Designing a nanobody against the HSR domain of mouse Sp100-rs

The target is the HSR domain of a component of Sp100-rs from the mouse, Mus musculus. The site is mostly helical, with a few loop residues, and combines nonpolar side chains such as leucine, methionine and phenylalanine with several acidic ones.

Target sequence: GSPRMSTEQENTEMHLIECMLKHFKIQKVAISNAIRSTFPFLESLRDREFITGKMYEDLLDSCRSLVPVDKVIYRALEELEKKFDMTVLCKLFNEVNMEKYPDLNLLRRSFECGAK

Starting nanobody (VHH) sequence: EVQLVESGGGLVQPGGSLTLSCAASGFTVSTSTMAWYRQAPGKKRELVAAILGNGLRFYMDSVKGRFTISRDNAKNSVYLQMNSLRAEDTAVYYCARLRPRTPEALSWGQGTLVTVSS

Predicted structure:
């Protein structure tokens, strides 16, 4: 496409991603409290390469050492933040996660409700 | 051939309502990330609202509580319900389709003008 069309697309995409990232950062603690078990969340992140196999094993070892799950999940969310792109919220709120972690429904509503 | 056609713009009094429509062809709205943007004269184009492929909706703070994005899969269309309109909402409104995996807009509509004045 033309240089002008490419520039307009970049600006539009940056604004959307910045908005998504801002909301994700604000909600990380709430998300970590909603994800009350590691499976299938951590496995999904490893399989999609958001975390390395070594980091995945370190996170599971933390759970075995009785680190609270919400703190383990929060550490994983920090990695999502570093690799944040437009699909992260789609993957976080996918059908599998929404079924397994029903407390995510309130958080999805907070992103969707225009009253807030 | 991908097309986005906006409609529903017009002149409205402050406090009024309008519904914008975006009819899409050449792709499926129900699995796409769609967005409404607006551009006032002399200003940068800004995000108003977005609906992701999984149905998650986003709103900018300036329109939260007043605007609602929605889609109708049977009509392959996206809508923006605008309530409690203010003079600062005056702008050309654009519908856009974004890639789901890369942060790149694939297509834009030509825009529909909304003017809010007494």
């Amino acid at each position: 496409g033309s240089p002008r069309m490419s520039t307009e697309q970049e600006n539009t995409e940056m604004h959307l991603i910045e908005c998504m990232l801002k909301h994700f950062k604000i909600q990380k603690v709430a998300i970590s409290n909603a994800i009350r078990s590691t499976f299938p969340f951590l496995e999904s992140l490893r399989d999609r390469e958001f975390i390395t196999g070594k980091m995945y094993e370190d996170l599971l070892d933390s759970c075995r050492s009785l680190v609270p799950v919400d703190k383990v999940i929060y550490r994983a969310l920090e990695e999502l933040e570093k690799k944040f792109d437009m699909t992260v919220l789609c993957k976080l709120f996918n059908e599998v996660n929404m079924e397994k972690y029903p407390d995510l429904n309130l958080l999805r509503r907070s992103f969707e409700c225009g009253a807030k | 051939e991908v097309q986005l056609v906006e409609s529903g713009g017009g002149l409205v009094q402050p406090g009024g309502s309008l519904t914008l429509s975006c009819a899409a062809s050449g792709f499926t709205v129900s699995t796409s990330t769609m967005a409404w943007y607006r551009q006032a004269p002399g200003k940068k184009r800004e995000l108003v609202a977005a609906i992701l492929g999984n149905g998650l909706r986003f709103y900018m703070d300036s329109v939260k509580g007043r605007f609602t994005i929605s889609r109708d899969n049977a009509k392959n269309s996206v809508y923006l319900q605008m309530n409690s309109l203010r003079a600062e909402d005056t702008a050309v409104y654009y519908c856009a389709r974004l890639r789901p995996r890369t942060p790149e807009a694939l297509s834009w509509g030509q825009g529909t003008l909304v003017t809010v004045s007494s």

All structures here are computed, and every outcome is a prediction drawn from a modeled interface, not a measurement. Residues are numbered sequentially along each chain, without an antibody numbering scheme. Each design mutates the nanobody's current lead, initially the starting sequence, and is compared with it.

Problem: What follows from valine in place of Thr33 in CDR1, with isoleucine in place of Gly53 in CDR2?

Solution: The predicted effect is neutral, and neither mutation is kept. Neither original residue has a steady partner. Val33 now rests against target Met86 and Ile53 grazes target Cys90, but binder Leu52 loses target Met20, so gains and losses may cancel.

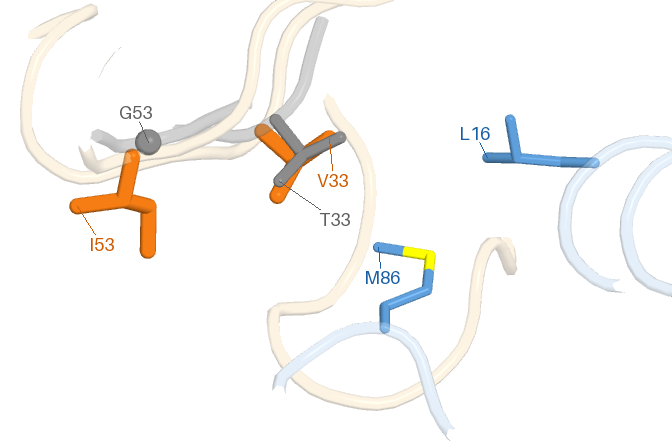
Valine in place of Thr33 and isoleucine in place of Gly53, with old side chains gray, new ones orange, and target Leu16 and Met86 blue. In every panel, a dashed line is a polar contact in that particular model; some don't hold up in repeat predictions, and the text doesn't count them.

Problem: How does glycine in place of Thr102, in CDR3, fare?

Solution: Its predicted effect is neutral, so threonine stays. Thr102 only brushes target Met86, and glycine makes no lasting contact. The nanobody shifts on the target, but this side chain seems to contribute little.

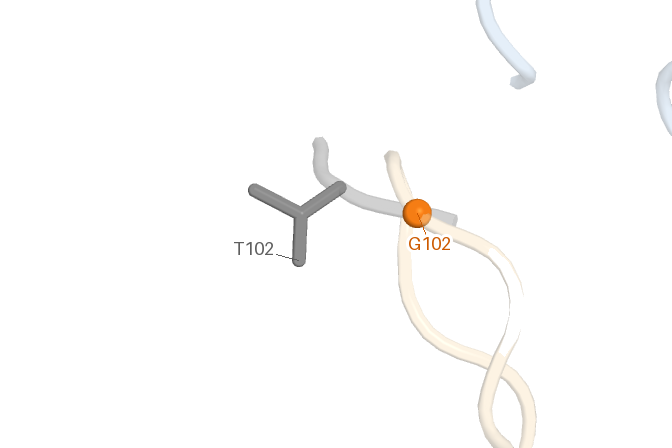
Glycine in place of Thr102, with the old binder laid onto the new pose and no target residue near enough to draw.

Problem: What about glutamine in place of Asn54, in CDR2?

Solution: Again the predicted effect is neutral, and the current lead stands. Both amides lie against target Cys90 and keep a backbone hydrogen bond to target Arg108. The longer glutamine also reaches target Asn94, a gain perhaps offset by binder Leu56 losing target Arg108 and Phe111.

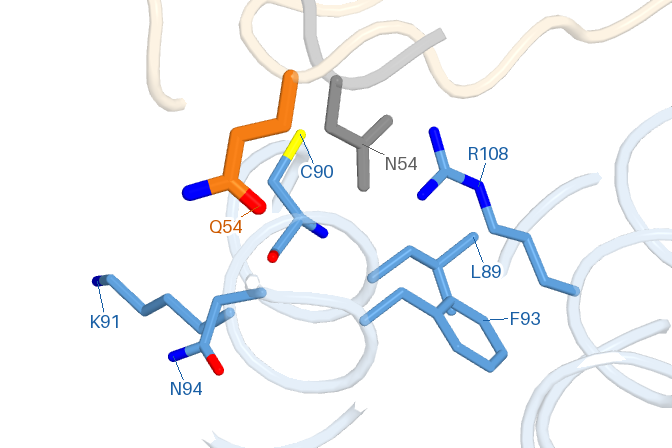
Glutamine in place of Asn54, with target Cys90, Asn94 and Arg108.

Problem: What does tryptophan in place of Phe58, in CDR2, do?

Solution: The predicted effect is negligible, and phenylalanine remains. Phe58 touches target Cys19, Met20, His23, Leu89 and Phe111. Tryptophan keeps Cys19 and Met20 and trades the others for target Leu16. This largely nonpolar patch appears to accept either ring.

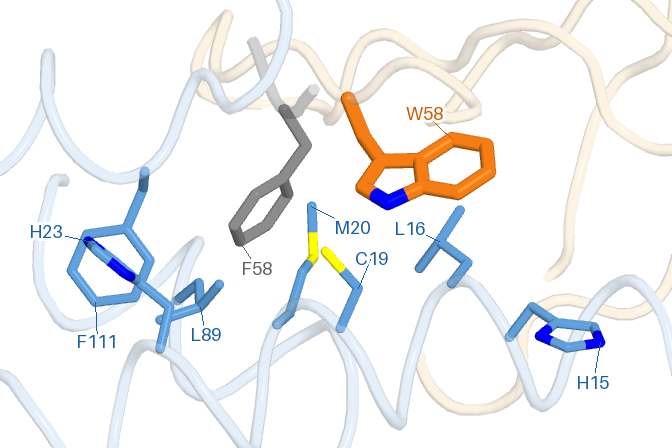
Tryptophan in place of Phe58, with target Leu16, Cys19, Met20 and Phe111.

Problem: What happens with histidine in place of Pro103, in CDR3?

Solution: A strongly negative predicted effect rules it out. Proline sits against target Glu13 and Ile17, whereas the mutant cannot be placed reliably. The larger, polar ring may not fit, though there are no trustworthy contacts to confirm this.

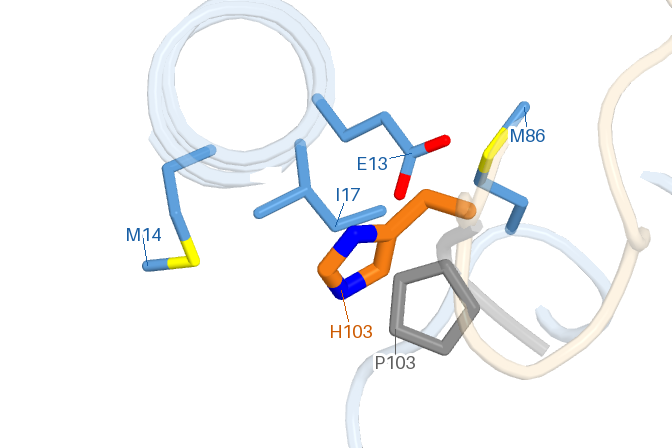
Histidine in place of Pro103, with target Glu13, Ile17 and Met86.

Problem: And alanine in place of Pro103, together with arginine in place of neighboring Glu104?

Solution: The predicted effect is positive, and this design becomes the current lead. Where proline meets target Glu13 and Ile17, alanine tucks against the target's nonpolar Leu16 and Met86. Glu104 presses on target Glu13, which arginine only skims. A compact side chain and the removal of an acid beside an acid could both help, but their shares cannot be separated here.

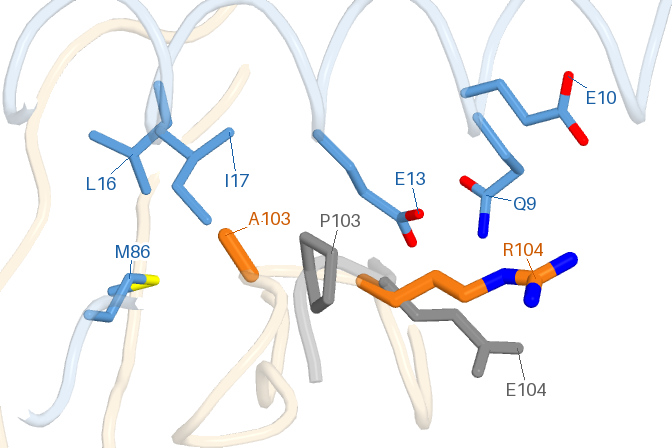
Alanine in place of Pro103 and arginine in place of Glu104, with target Glu13, Leu16 and Met86.

Problem: What comes of histidine in place of Ala105, in CDR3?

Solution: Its predicted effect is negative, so alanine stays. Ala105 just grazes target Gln9. Histidine hydrogen-bonds to that residue, leans on target Thr12 and adds backbone bonds to target Gln9 and Glu13. However, binder Ala50 leaves target Leu16, and binder Arg101 loses its backbone bond to target Met86. The local gains may cost more elsewhere than they return.

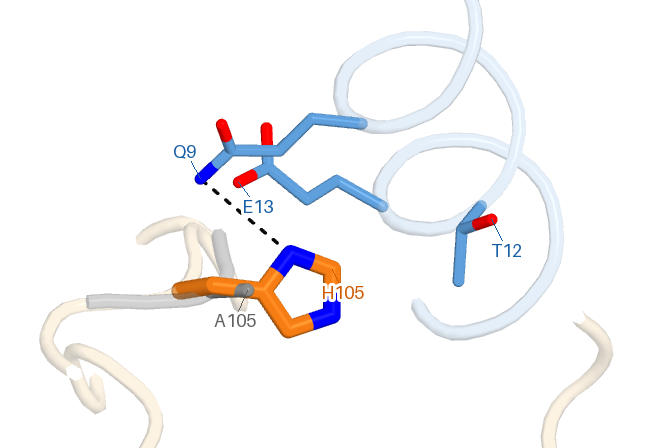
Histidine in place of Ala105, with target Gln9, Thr12 and Glu13.

Problem: How does tyrosine in place of Ala105 compare?

Solution: The predicted effect is negative here too, and the mutation is dropped. Tyrosine finds no steady partner, the pose moves, and binder Ala50 again loses target Leu16. Both results suggest that this position suits a small residue better than a ring.

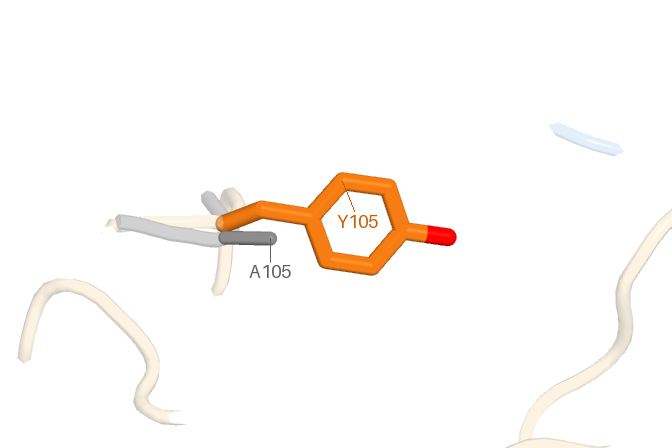
Tyrosine in place of Ala105, with the old binder laid onto the new pose and no target residue within drawing range.

Problem: What results from isoleucine in place of Gly53 in CDR2, with glycine in place of Arg104 in CDR3?

Solution: A slightly negative predicted effect leaves the current lead unchanged. Position 53 has no stable contact before or after, while position 104 swaps a faint touch on target Glu13 for faint ones on target Thr12 and Met14. The pose shifts and binder Leu52 loses target Met86, but neither mutation can be singled out.

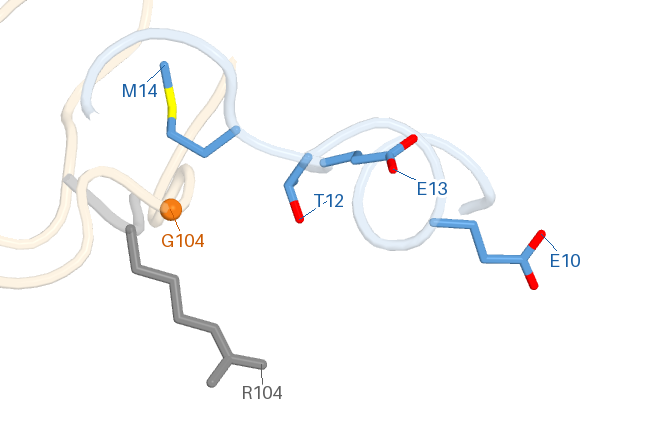
Glycine in place of Arg104, with target Glu10, Thr12, Glu13 and Met14.

Problem: What about aspartate in place of Phe58 in CDR2, with leucine in place of Arg101 in CDR3?

Solution: The predicted effect is strongly negative, and both are discarded. In the current lead, Phe58 covers target Leu16, Met20 and Phe111, while Arg101 forms a salt bridge with target Asp85. The mutant has no dependable pose. Putting a charge on a nonpolar patch and removing the salt bridge are both plausible causes.

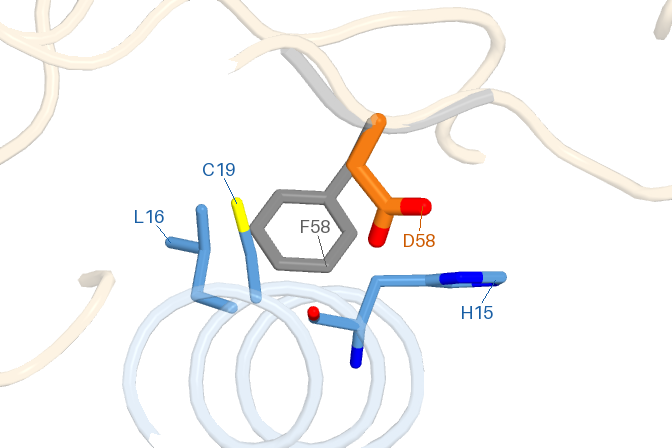
Aspartate in place of Phe58, with the old binder laid onto the new pose beside target His15, Leu16 and Cys19.

Problem: How does CDR3 respond to asparagine in place of Arg99 and histidine in place of Arg101?

Solution: With a positive predicted effect, this design takes over as the current lead. Arg99 has no steady partner, and Asn99 only brushes target Met86. In a shifted pose, His101 replaces the salt bridge to target Asp85 with a hydrogen bond and lies against both that residue and target Thr87. The compact polar ring may fit this edge more closely, though either mutation could contribute.

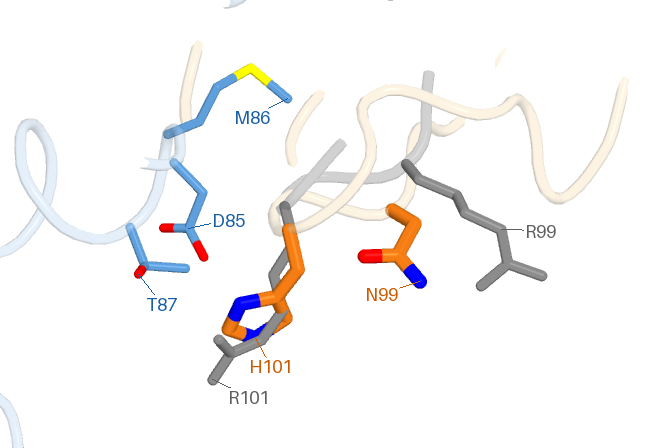
Histidine in place of Arg101 and asparagine in place of Arg99, with target Asp85, Met86 and Thr87.

Problem: What follows from tyrosine in place of Leu56 in CDR2, with histidine in place of Pro100 in CDR3?

Solution: The pair has a strongly negative predicted effect and is not kept. Leu56 nestles among target Leu89, Arg108 and Glu112. Pro100 rests on target Thr87 and shares a backbone hydrogen bond with target Met86. Either larger ring might disturb these fits, but the mutant's placement is too uncertain to tell.

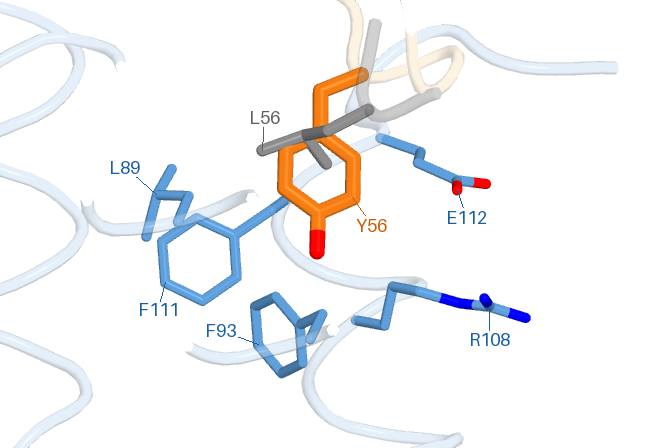
Tyrosine in place of Leu56, with target Leu89, Arg108, Phe111 and Glu112.

Problem: What does valine in place of Thr33, in CDR1, do on its own?

Solution: The predicted effect is slightly positive, and Val33 joins the current lead. Both residues contact target Met86. Valine has a methyl group where threonine has a hydroxyl, which probably suits the nonpolar methionine better. Its earlier neutral result comes with a second mutation and a different CDR3.

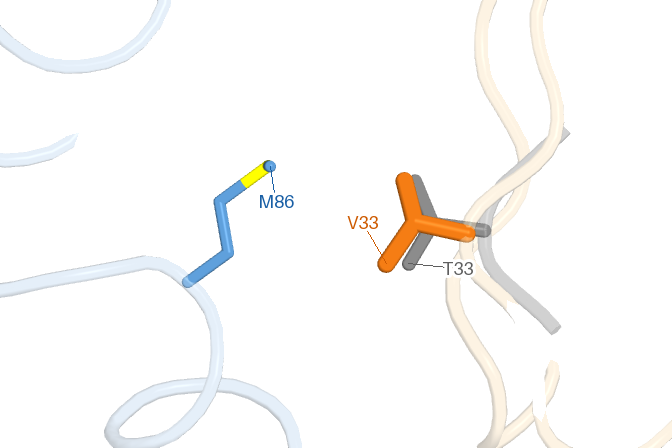
Valine in place of Thr33, with target Met86.

Problem: And asparagine in place of Ser32, next door in CDR1?

Solution: The predicted effect is neutral, so serine stays. Neither residue holds a contact with the target, which likely explains the indifference.

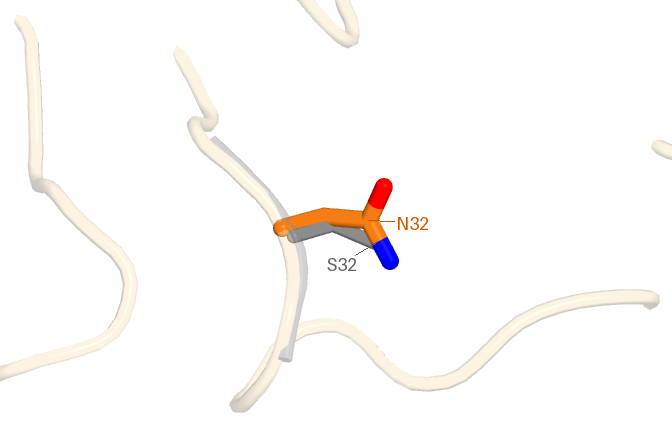
Asparagine in place of Ser32, with no target residue close enough to show.

Problem: What happens with leucine in place of Phe58 in CDR2 and tyrosine in place of Arg104 in CDR3?

Solution: The predicted effect is negative, and the current lead holds. Leucine keeps the contacts with target Met20 and Phe111. Arg104 lightly touches target Glu10 and Glu13, whereas tyrosine hydrogen-bonds to the backbone of target Gln9. Elsewhere, binder Leu52 loses target Met86, and binder Asn54 loses its bond to target Arg108. Those losses, the smaller side chain at 58 or the missing positive charge could be responsible.

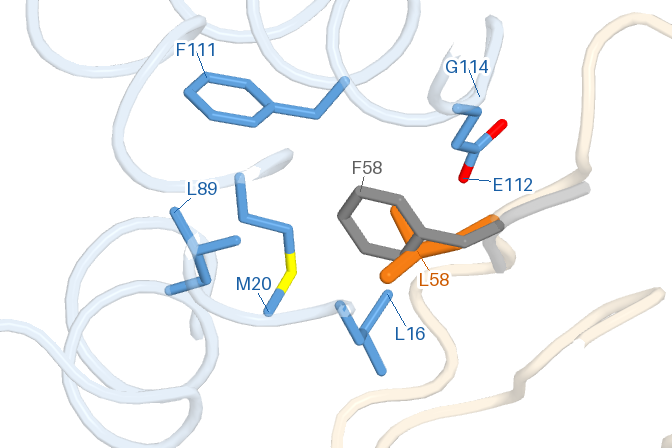
Leucine in place of Phe58, with target Leu16, Met20, Leu89 and Phe111.

Problem: How do leucine in place of Arg57 in CDR2 and asparagine in place of Pro100 in CDR3 fare?

Solution: Together their predicted effect is negative, and neither is carried forward. Leu57 lies more fully against target Glu112 than arginine does. Asn100, though, only skims target Met86 and Thr87, without proline's backbone bond, and binder Val33 also loses Met86. Proline's rigidity may be what holds CDR3 against this stretch.

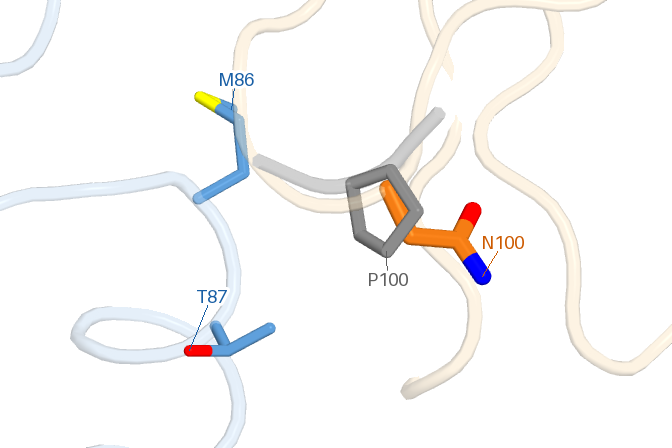
Asparagine in place of Pro100, with target Met86 and Thr87.

Problem: What comes of tryptophan in place of Leu56 in CDR2, with tyrosine in place of Arg104 in CDR3?

Solution: The predicted effect is strongly negative, so the design is set aside. Tryptophan keeps leucine's partners, adds target Phe93 and hydrogen-bonds to target Glu112. Tyrosine leaves the target's Glu10 and Glu13 for its Ser2, Pro3, Met5 and Met14. The pose shifts, parting binder Val33 from target Met86 and binder Leu52 from target Cys90. The added bulk may lever the nanobody off the middle of the site.

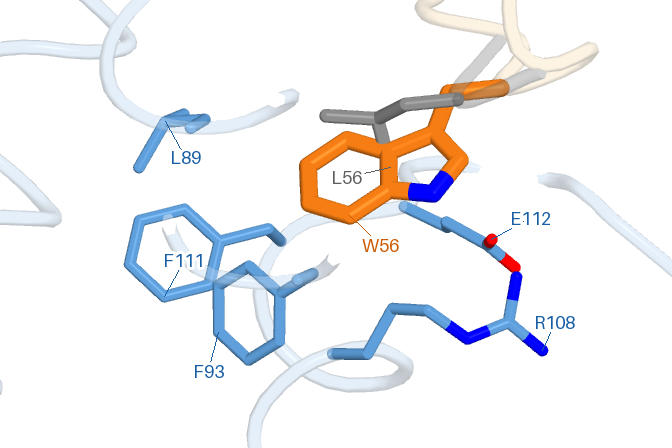
Tryptophan in place of Leu56, with target Leu89, Phe93, Arg108, Phe111 and Glu112.

Problem: What about arginine in place of His101 and glutamate in place of Arg104, the starting residues at these CDR3 positions?

Solution: The reversal has a negative predicted effect and is not adopted. Arginine still touches target Asp85 but lacks histidine's hydrogen bond and its contact with target Thr87. Glu104 gains a backbone bond to target Glu13 yet brings its charge near target Glu10. A looser fit and charge repulsion may both count.

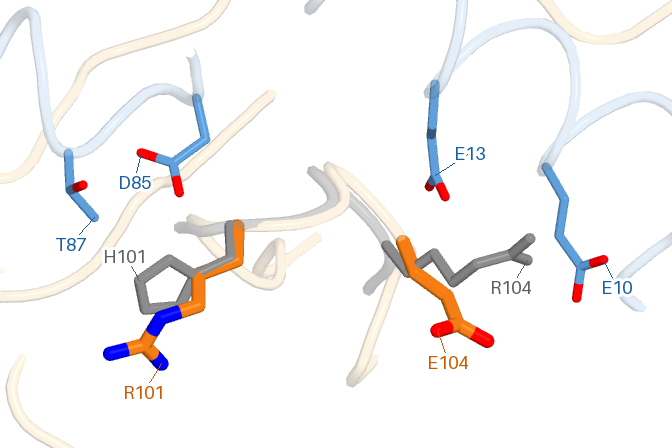
Arginine in place of His101 and glutamate in place of Arg104, with target Glu10, Glu13, Asp85 and Thr87.

The best design overall carries Val33, Asn99, His101, Ala103 and Arg104. Relative to the start, their combined predicted effect is strongly positive, although the interface is modeled with only moderate confidence.

Final sequence: EVQLVESGGGLVQPGGSLTLSCAASGFTVSTSVMAWYRQAPGKKRELVAAILGNGLRFYMDSVKGRFTISRDNAKNSVYLQMNSLRAEDTAVYYCARLNPHTARALSWGQGTLVTVSS

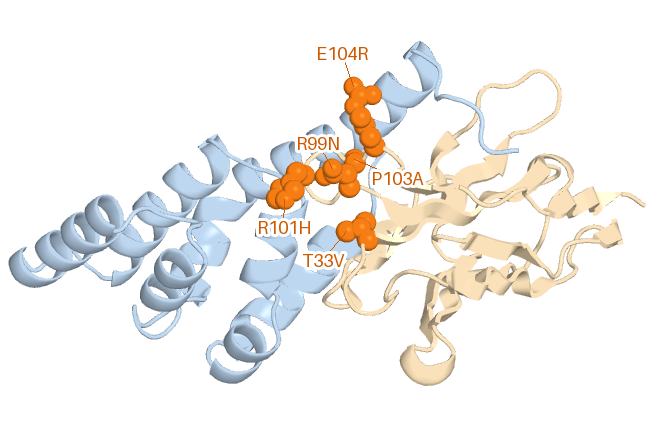
The final complex, with the target pale blue, the binder pale orange and side chains that differ from the start as orange spheres.

The predictions favor a nonpolar center on the binder: Val33 and Leu52 against target Met86, Leu47 against target Leu16, Leu56 against target Leu89 and Phe111, and an aromatic ring at 58 over target Met20. Hydrogen bonds surround it, from binder Asn54 to the target backbone around Cys90, and from the backbones of binder Tyr59 and Asp61 to target Ala115.

In CDR3 they favor proline at 100, histidine at 101 beside target Asp85 and Thr87, small residues at 103 and 105, and arginine at 104 near target Glu10 and Glu13. They disfavor histidine at 103 and aromatic rings at 105. On the less direct evidence of paired mutations, they also disfavor large rings at 56, acids at 58 or 104, and replacing Pro100. Extra bulk often adds contacts without improving predicted binding, so each local gain needs weighing against what the rest of the interface loses.